The starting design is a 120-residue nanobody directed at the calponin-homology domain of the zebrafish [F-actin]-monooxygenase mical2b.

Target sequence: EVRPGRLLLWCQNQTQDYRGVNVTDLNTSWRSGLALCALIHRQRPELIDFDSLNEADCAKNNQLAFDVAEREFGIQPVTTGKEMDAERGPDKLIMVLYLSKFYE

Starting nanobody: QVQLVESGGALVQPGGSLRLSCAASGRGISIELVRWYRQAPGKEREWVAYIISSISLKLYEDSVKGRFTISRDDARNTVYLQMNSLKPEDTAVYYCAALILSGGVYRYYWGQGTQVTVSS

This is the structural model for those sequences.
Amino acid sequence: EVRPGRLLLWCQNQTQDYRGVNVTDLNTSWRSGLALCALIHRQRPELIDFDSLNEADCAKNNQLAFDVAEREFGIQPVTTGKEMDAERGPDKLIMVLYLSKFYE
Amino acid sequence: QVQLVESGGALVQPGGSLRLSCAASGRGISIELVRWYRQAPGKEREWVAYIISSISLKLYEDSVKGRFTISRDDARNTVYLQMNSLKPEDTAVYYCAALILSGGVYRYYWGQGTQVTVSS
Repeated sequence: EVRPGRLLLWCQNQTQDYRGVNVTDLNTSWRSGLALCALIHRQRPELIDFDSLNEADCAKNNQLAFDVAEREFGIQPVTTGKEMDAERGPDKLIMVLYLSKFYE
Repeated sequence: QVQLVESGGALVQPGGSLRLSCAASGRGISIELVRWYRQAPGKEREWVAYIISSISLKLYEDSVKGRFTISRDDARNTVYLQMNSLKPEDTAVYYCAALILSGGVYRYYWGQGTQVTVSS
């Protein structure tokens, strides 16, 4: 069983020291897409050119992360980069599901 | 086509029990997240319970904790809500909503609702 609090701590540890990334929750902090890209980069740095990313490109960054994670890790996207950039932000339960696939 | 169908709603006396079912139809599907909601007449829809199947996470709203239990049967593509020690304030239409993976794509589905009435 994966607890949201333990998942959050793991995410914070994995994304430590990435520019523009400050993970404080499992939804709002992930809007820019930099946190997802950092998770991927931490595991396989060659998959994402992190230094080329712009924090303002929320939909693009998230879509890149979803595509790379699907291609390289077999993790199916739960939403789209466009939906991540939506005014309401990402659904926390859906984010818990998605991020738990990385934890494994 | 994937469909979600709730069943099991009935009229019961206070203290009674019911088991609601949320069944997904379709071949090659995986139910990843199920939420149960309820809506009493004139009230806003409120959260009751949910399960994230892949990590066996089950969460309950405080007023139902200890009385309601969510579970799943993967062979039947069905999630159950066992409701014990029912009270008049549990009277509502109960809805299930599910995030289902089919054909490599996640989609969100709502059931049509099932009426639960707790009354003498």

Every structure and binding outcome here is a computed prediction, not a measurement. Residues are numbered sequentially along each chain, not by an antibody scheme.

The nanobody sits against a target helix and the neighbouring loops. In CDR1, Glu32 and Arg35 form salt bridges with target Lys101 and Asp91, respectively, while Leu33 meets target Leu93. CDR2 sets Tyr50 against target Leu93, Ile52 against Val96 and Leu97, Ile55 against Val2, and Leu57 against Pro4. In CDR3, Tyr106 lies along target Gln76, Pro77 and Val78.

## Trial 1: Leucine 57 to lysine

Binder Leu57, which rests on target Pro4, becomes lysine. Applied to the starting design, this change is predicted to disfavor binding. The variant cannot be placed reliably, but a flexible, charged side chain is plausibly a poor partner for proline's nonpolar ring.

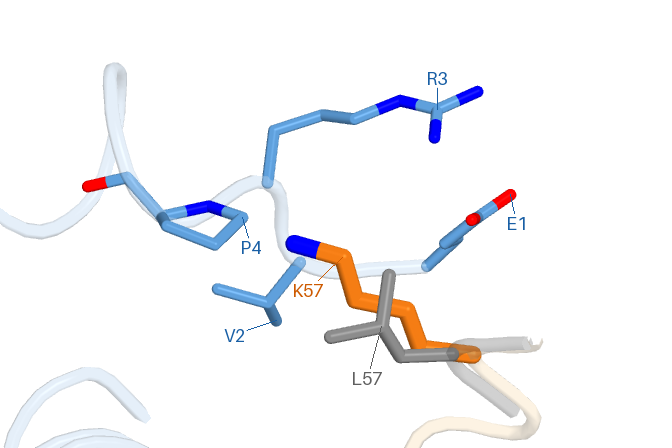
Leucine 57 (gray) to lysine (orange), overlaid on the earlier pose, with target Glu1, Val2, Arg3 and Pro4 (blue). Throughout, dashed lines are the polar contacts of just the one model drawn; a bond that most other predictions lack is treated as absent in the text.

## Trial 2: Tyrosine 106 to tryptophan

Binder Tyr106 covers the target loop from Gln76 to Val78. Introducing tryptophan is expected to lower binding. No dependable pose emerges, so it is only an inference that the larger ring fits this loop less well.

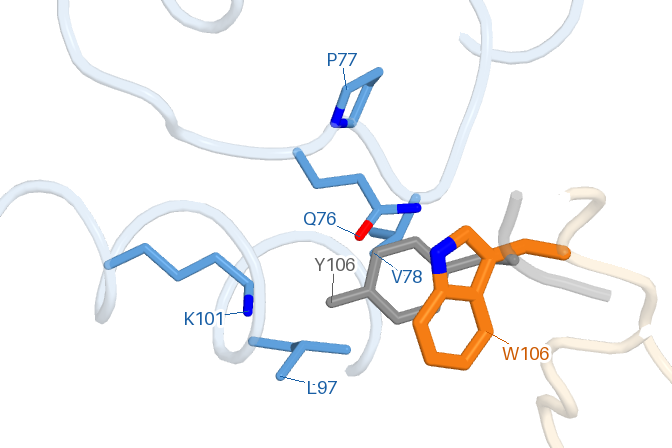
Tyrosine 106 to tryptophan, with target Gln76, Pro77, Val78, Leu97 and Lys101.

## Trial 3: Tyrosine 50 to asparagine

Binder Tyr50, which leans on target Leu93, becomes asparagine. The variant's predicted binding outperforms the starting design's, making it the current lead. Asn50 keeps the Leu93 contact, and binder Ile55 now reaches target Ser100. A smaller side chain may let CDR2 settle closer to the helix.

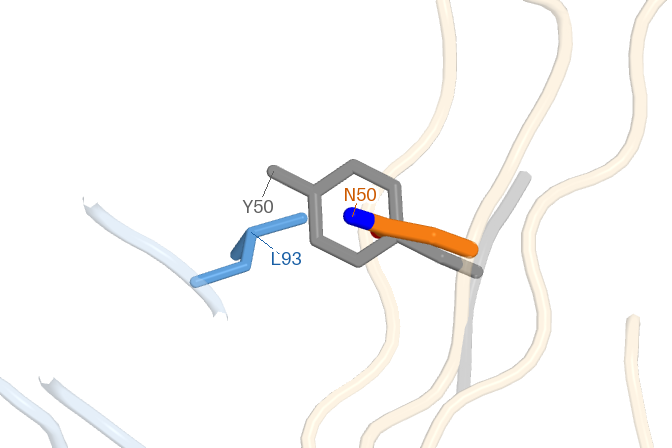
Tyrosine 50 to asparagine, with target Leu93.

## Trial 4: Leucine 57 to glycine

Changing binder Leu57 to glycine removes the side chain that meets target Pro4. This variant is predicted to bind less avidly than the current lead. Its placement is uncertain, though lost nonpolar contact and a looser backbone could both contribute.

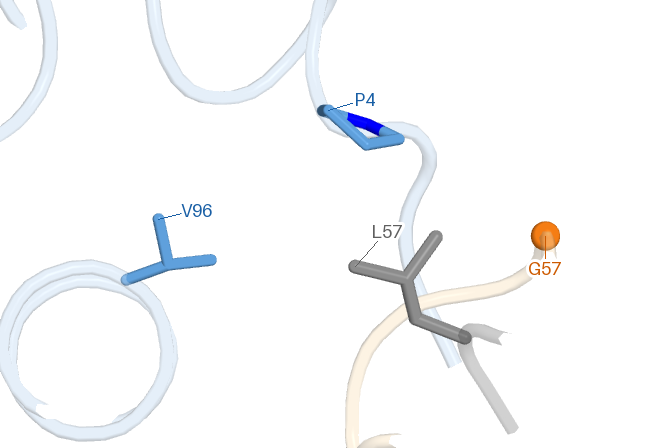
Leucine 57 to glycine, with target Pro4 and Val96.

## Trial 5: Arginine 35 to histidine

Binder Arg35 pairs with target Asp91 and lies against Leu93. Applied to the current lead, histidine here disfavors modelled binding. His35 loses the salt bridge and only grazes Leu93, which also slips away from binder Leu33 and Asn50. Histidine is probably too short and too weakly charged to stand in, and a new hydrogen bond from binder Ser54 to target Ser100 does not appear to compensate.

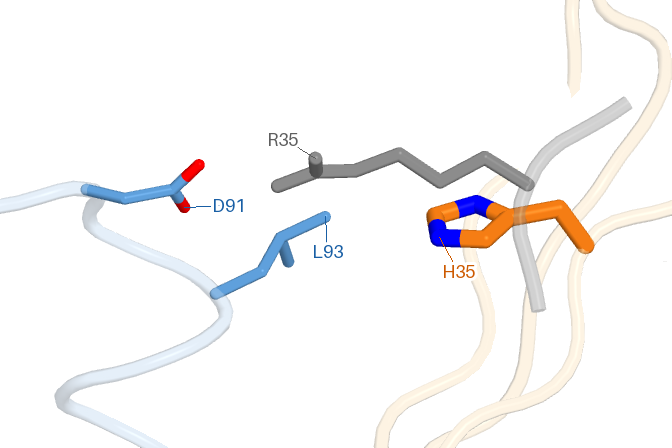
Arginine 35 to histidine, with target Asp91 and Leu93.

## Trial 6: Serine 56 to aspartate

Binder Ser56 just brushes target Glu1. Introducing aspartate is predicted to leave binding about the same, and the current lead stays. Asp56 makes no lasting target contact, which may be why the added charge costs little.

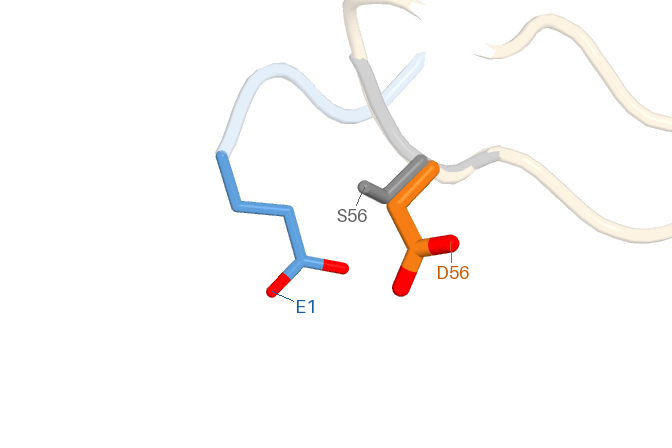
Serine 56 to aspartate, with target Glu1.

## Trial 7: Lysine 58 to arginine

Binder Lys58, which has no consistent partner on the target, becomes arginine. The variant's computed binding parallels the current lead's, so lysine stays. Arg58 finds no partner either, and binder Ile55 loses its contact with target Ser100 at no evident cost.

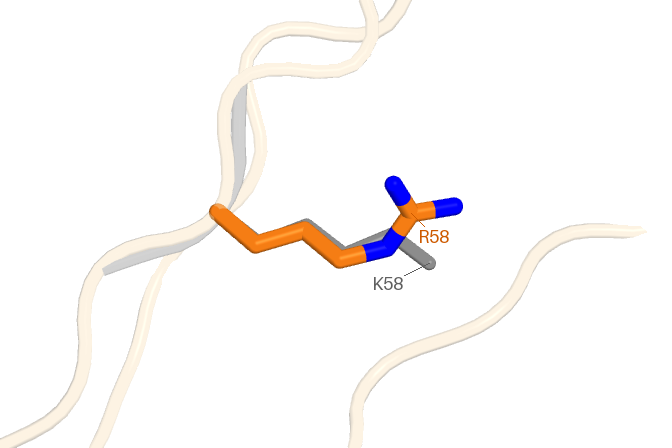
Lysine 58 to arginine, with no target residue close enough to show.

## Trial 8: Glycine 104 to arginine

Binder Gly104, in marginal contact with target Gln76, becomes arginine. The variant is expected to bind about as well as the current lead and is not kept. Arg104 lies against Gln76, but contact between flexible polar side chains may be worth little.

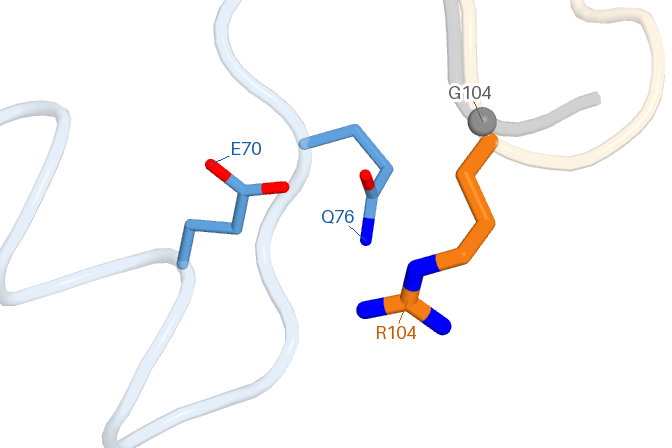
Glycine 104 to arginine, with target Glu70 and Gln76.

## Trial 9: Isoleucine 52 to phenylalanine

Binder Ile52 nestles among target Leu93, Val96 and Leu97. Putting phenylalanine here is predicted to strongly disfavor binding. No trustworthy pose results. Both residues are hydrophobic, so the likely problem is shape: a broad, rigid ring may not fit where isoleucine does.

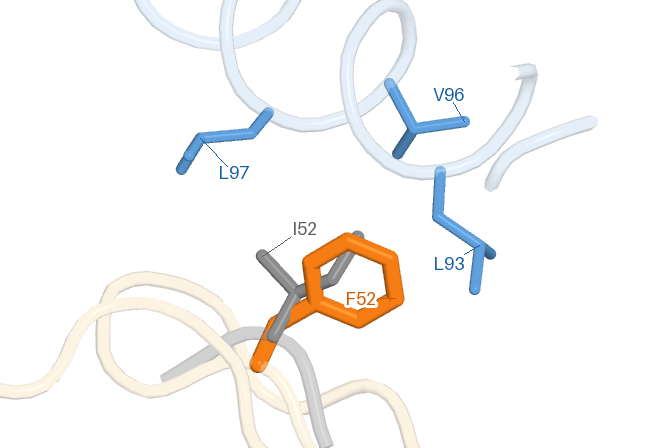
Isoleucine 52 to phenylalanine, with target Leu93, Val96 and Leu97.

## Trial 10: Glycine 104 to lysine

Binder Gly104 skims target Gln76. Introducing lysine leaves predicted binding essentially intact, and glycine stays. Like arginine, Lys104 rests on Gln76, suggesting that there is room for a long, positive side chain but little reward.

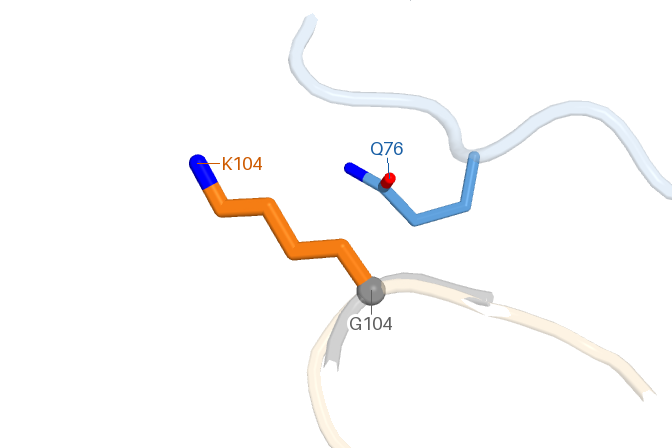
Glycine 104 to lysine, with target Gln76.

## Trial 11: Serine 54 to glutamine

Binder Ser54, which lightly contacts target Leu97, Ser100 and Lys101, becomes glutamine. Modelled binding is on a par with the current lead's, and the change is not carried forward. Gln54 only brushes Lys101, so neither residue seems to contribute much.

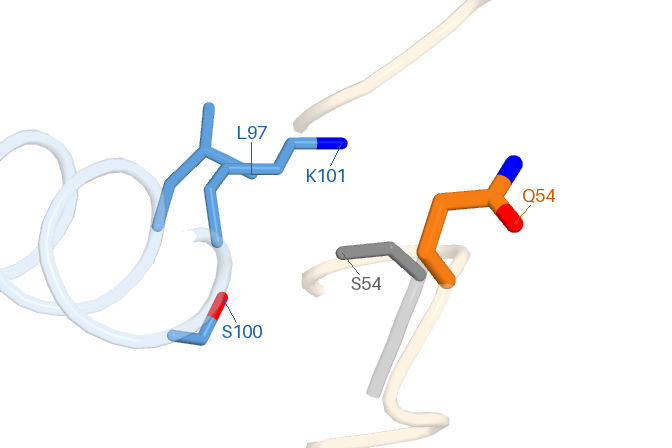
Serine 54 to glutamine, with target Leu97, Ser100 and Lys101.

## Trial 12: Leucine 57 to isoleucine

Binder Leu57, the partner of target Pro4, becomes its isomer isoleucine. The variant is predicted to bind less avidly than the current lead. Ile57 touches target Val2 and Pro4, while binder Ile55 gains a backbone hydrogen bond to Val2 and contact with target Glu104. However, binder Ile52 loses target Leu93. The different branching may shift CDR2 at the expense of its fit on the helix.

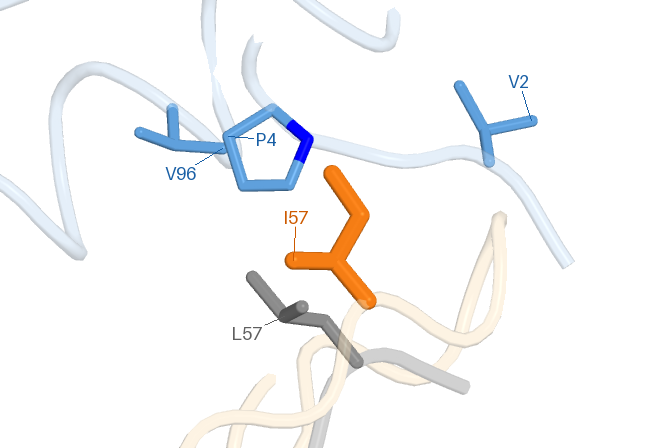
Leucine 57 to isoleucine, with target Val2, Pro4 and Val96.

## Trial 13: Tyrosine 106 to phenylalanine

Binder Tyr106, lying along target Gln76, Pro77 and Val78, loses its hydroxyl to become phenylalanine. Applied to the current lead, this disfavors computed binding. As with tryptophan, no reliable pose is available to explain why. Together, the two results suggest that both ring size and hydroxyl matter.

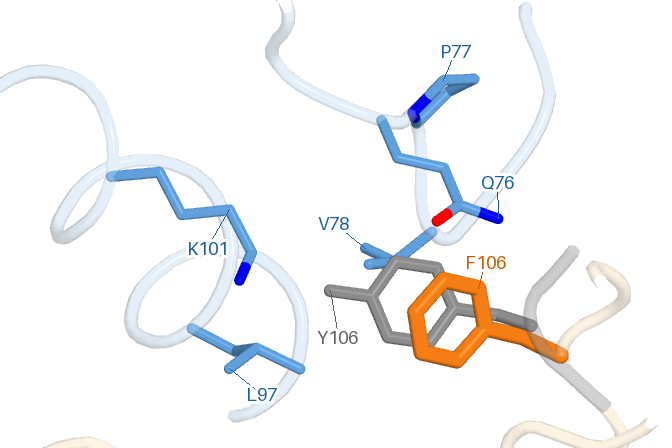
Tyrosine 106 to phenylalanine, with target Gln76, Pro77, Val78, Leu97 and Lys101.

## Trial 14: Leucine 99 to phenylalanine

Binder Leu99, in CDR3, scarcely reaches target Ile94 and Leu97. Introducing phenylalanine is predicted to raise binding, and it joins Asn50 in the current lead. Phe99 presses against target Val78, Ile94 and Leu97, and binder Tyr106 gains contact with Leu97. The ring probably fills a hydrophobic gap between loop and helix that leucine leaves open.

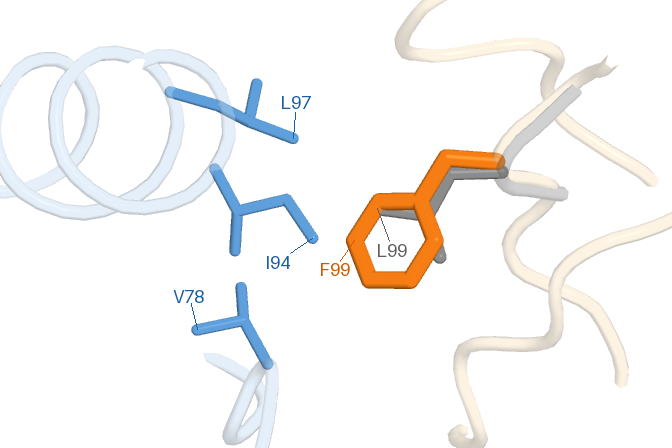
Leucine 99 to phenylalanine, with target Val78, Ile94 and Leu97.

## Trial 15: Serine 53 to proline

Binder Ser53, a CDR2 residue without stable target contact, becomes proline. The variant outperforms the current lead in predicted binding and replaces it. Pro53 also stays clear of the target, so contacts do not explain the gain. Its restricted backbone may hold the loop in a useful shape.

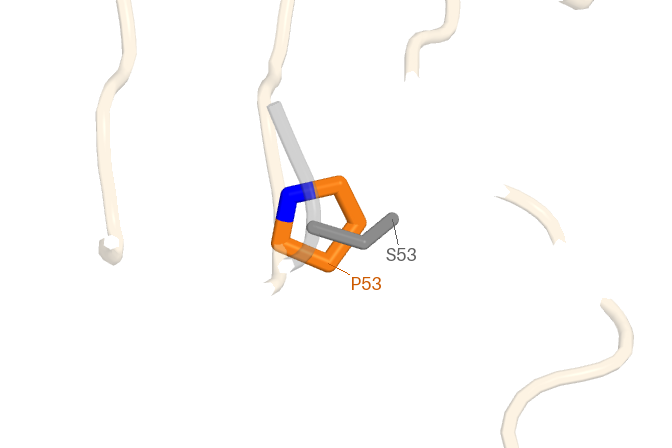
Serine 53 to proline, with no target residue close enough to show.

## Trial 16: Serine 56 to leucine

Binder Ser56, now resting against target Glu1, becomes leucine. The variant is expected to bind about as well as the current lead, so serine stays. Leu56 keeps the same partner, and a charged chain end presumably offers little to a hydrophobic side chain.

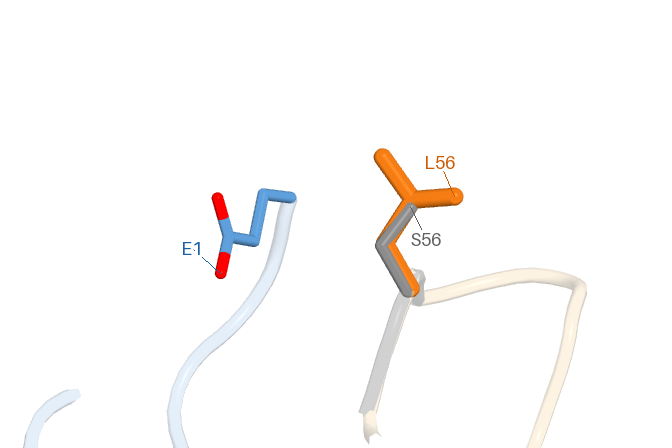
Serine 56 to leucine, with target Glu1.

## Trial 17: Glycine 104 to glutamate

Binder Gly104 still only grazes target Gln76. Applied to the current lead, glutamate here is predicted to sharply disfavor binding. The new side chain contacts Gln76 but brings its negative charge close to target Glu70. Since arginine and lysine are tolerated in the earlier lead, repulsion is a likelier cause than bulk.

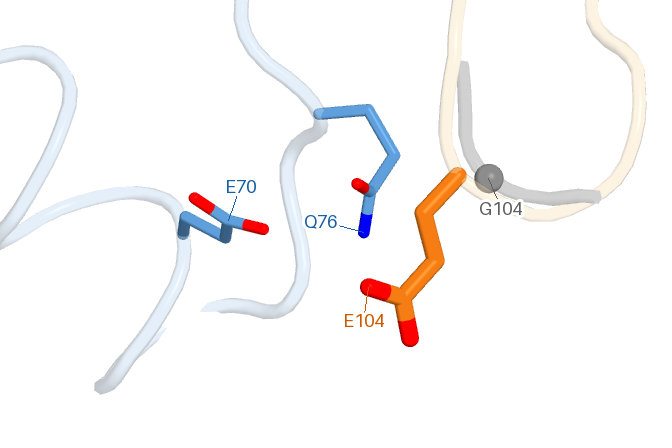
Glycine 104 to glutamate, with target Glu70 and Gln76.

## Trial 18: Isoleucine 55 to arginine

Binder Ile55 touches target Val2 and Ser100, and its backbone now hydrogen-bonds to that of Val2. Introducing arginine is expected to lower binding greatly. The variant has no convincing pose, but a long, charged side chain plausibly disrupts this largely nonpolar fit.

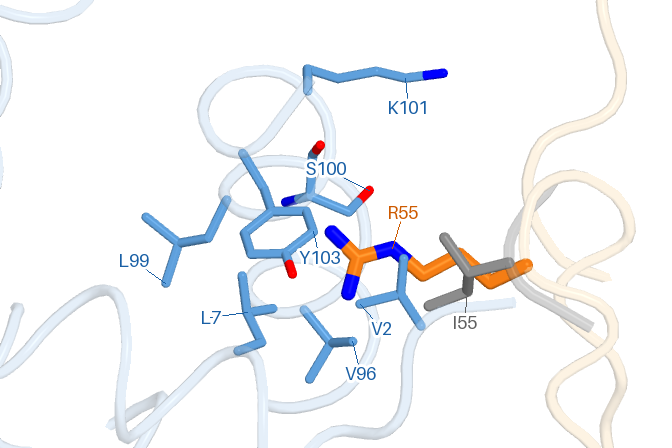
Isoleucine 55 to arginine, overlaid on the earlier pose, with target residues including Val2, Val96 and Ser100.

## Trial 19: Leucine 33 to valine

Binder Leu33, which meets target Leu93, becomes valine. The variant's predicted binding parallels the current lead's, and leucine stays. Val33 contacts target Leu93 and Leu97, suggesting that either aliphatic side chain serves.

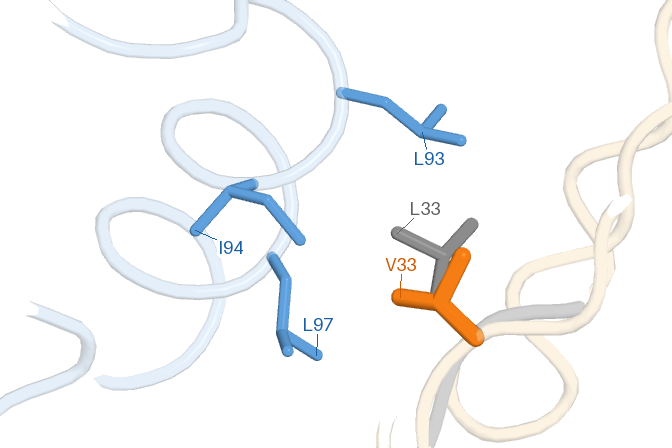
Leucine 33 to valine, with target Leu93, Ile94 and Leu97.

## The final design

The best design overall combines tyrosine 50 to asparagine, serine 53 to proline and leucine 99 to phenylalanine. It is predicted to bind far better than the starting design, with moderate confidence in the modelled interface.

Final nanobody: QVQLVESGGALVQPGGSLRLSCAASGRGISIELVRWYRQAPGKEREWVANIIPSISLKLYEDSVKGRFTISRDDARNTVYLQMNSLKPEDTAVYYCAAFILSGGVYRYYWGQGTQVTVSS

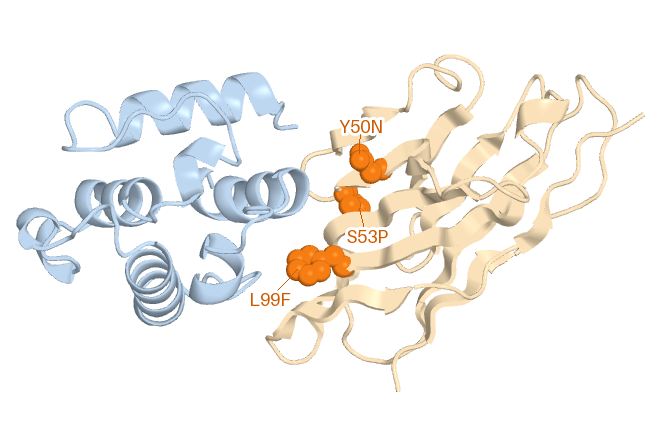
The final complex, with the target pale blue, the binder pale orange and the changed side chains as orange spheres.

## What this target wants

The predictions favor a closely fitted hydrophobic surface over target Leu93, Ile94, Val96 and Leu97. On the binder, that means isoleucine at 52 and phenylalanine at 99, with compact asparagine at 50 and a proline at 53 that may steady CDR2. Around this center, they favor Ile55 and Leu57 against target Val2 and Pro4, and Tyr106 along target Gln76 to Val78. Salt bridges flank the patch, from binder Arg35 to target Asp91 and from the untested binder Glu32 to target Lys101.

Binder positions 33, 54, 56 and 58 tolerate the changes tried without clear gain. The predictions argue against phenylalanine at 52, positive charge at 55 or 57, histidine at 35, and negative charge at 104 near target Glu70. At 57 and 106, even close chemical relatives lower predicted binding, so leucine and tyrosine are the favored choices.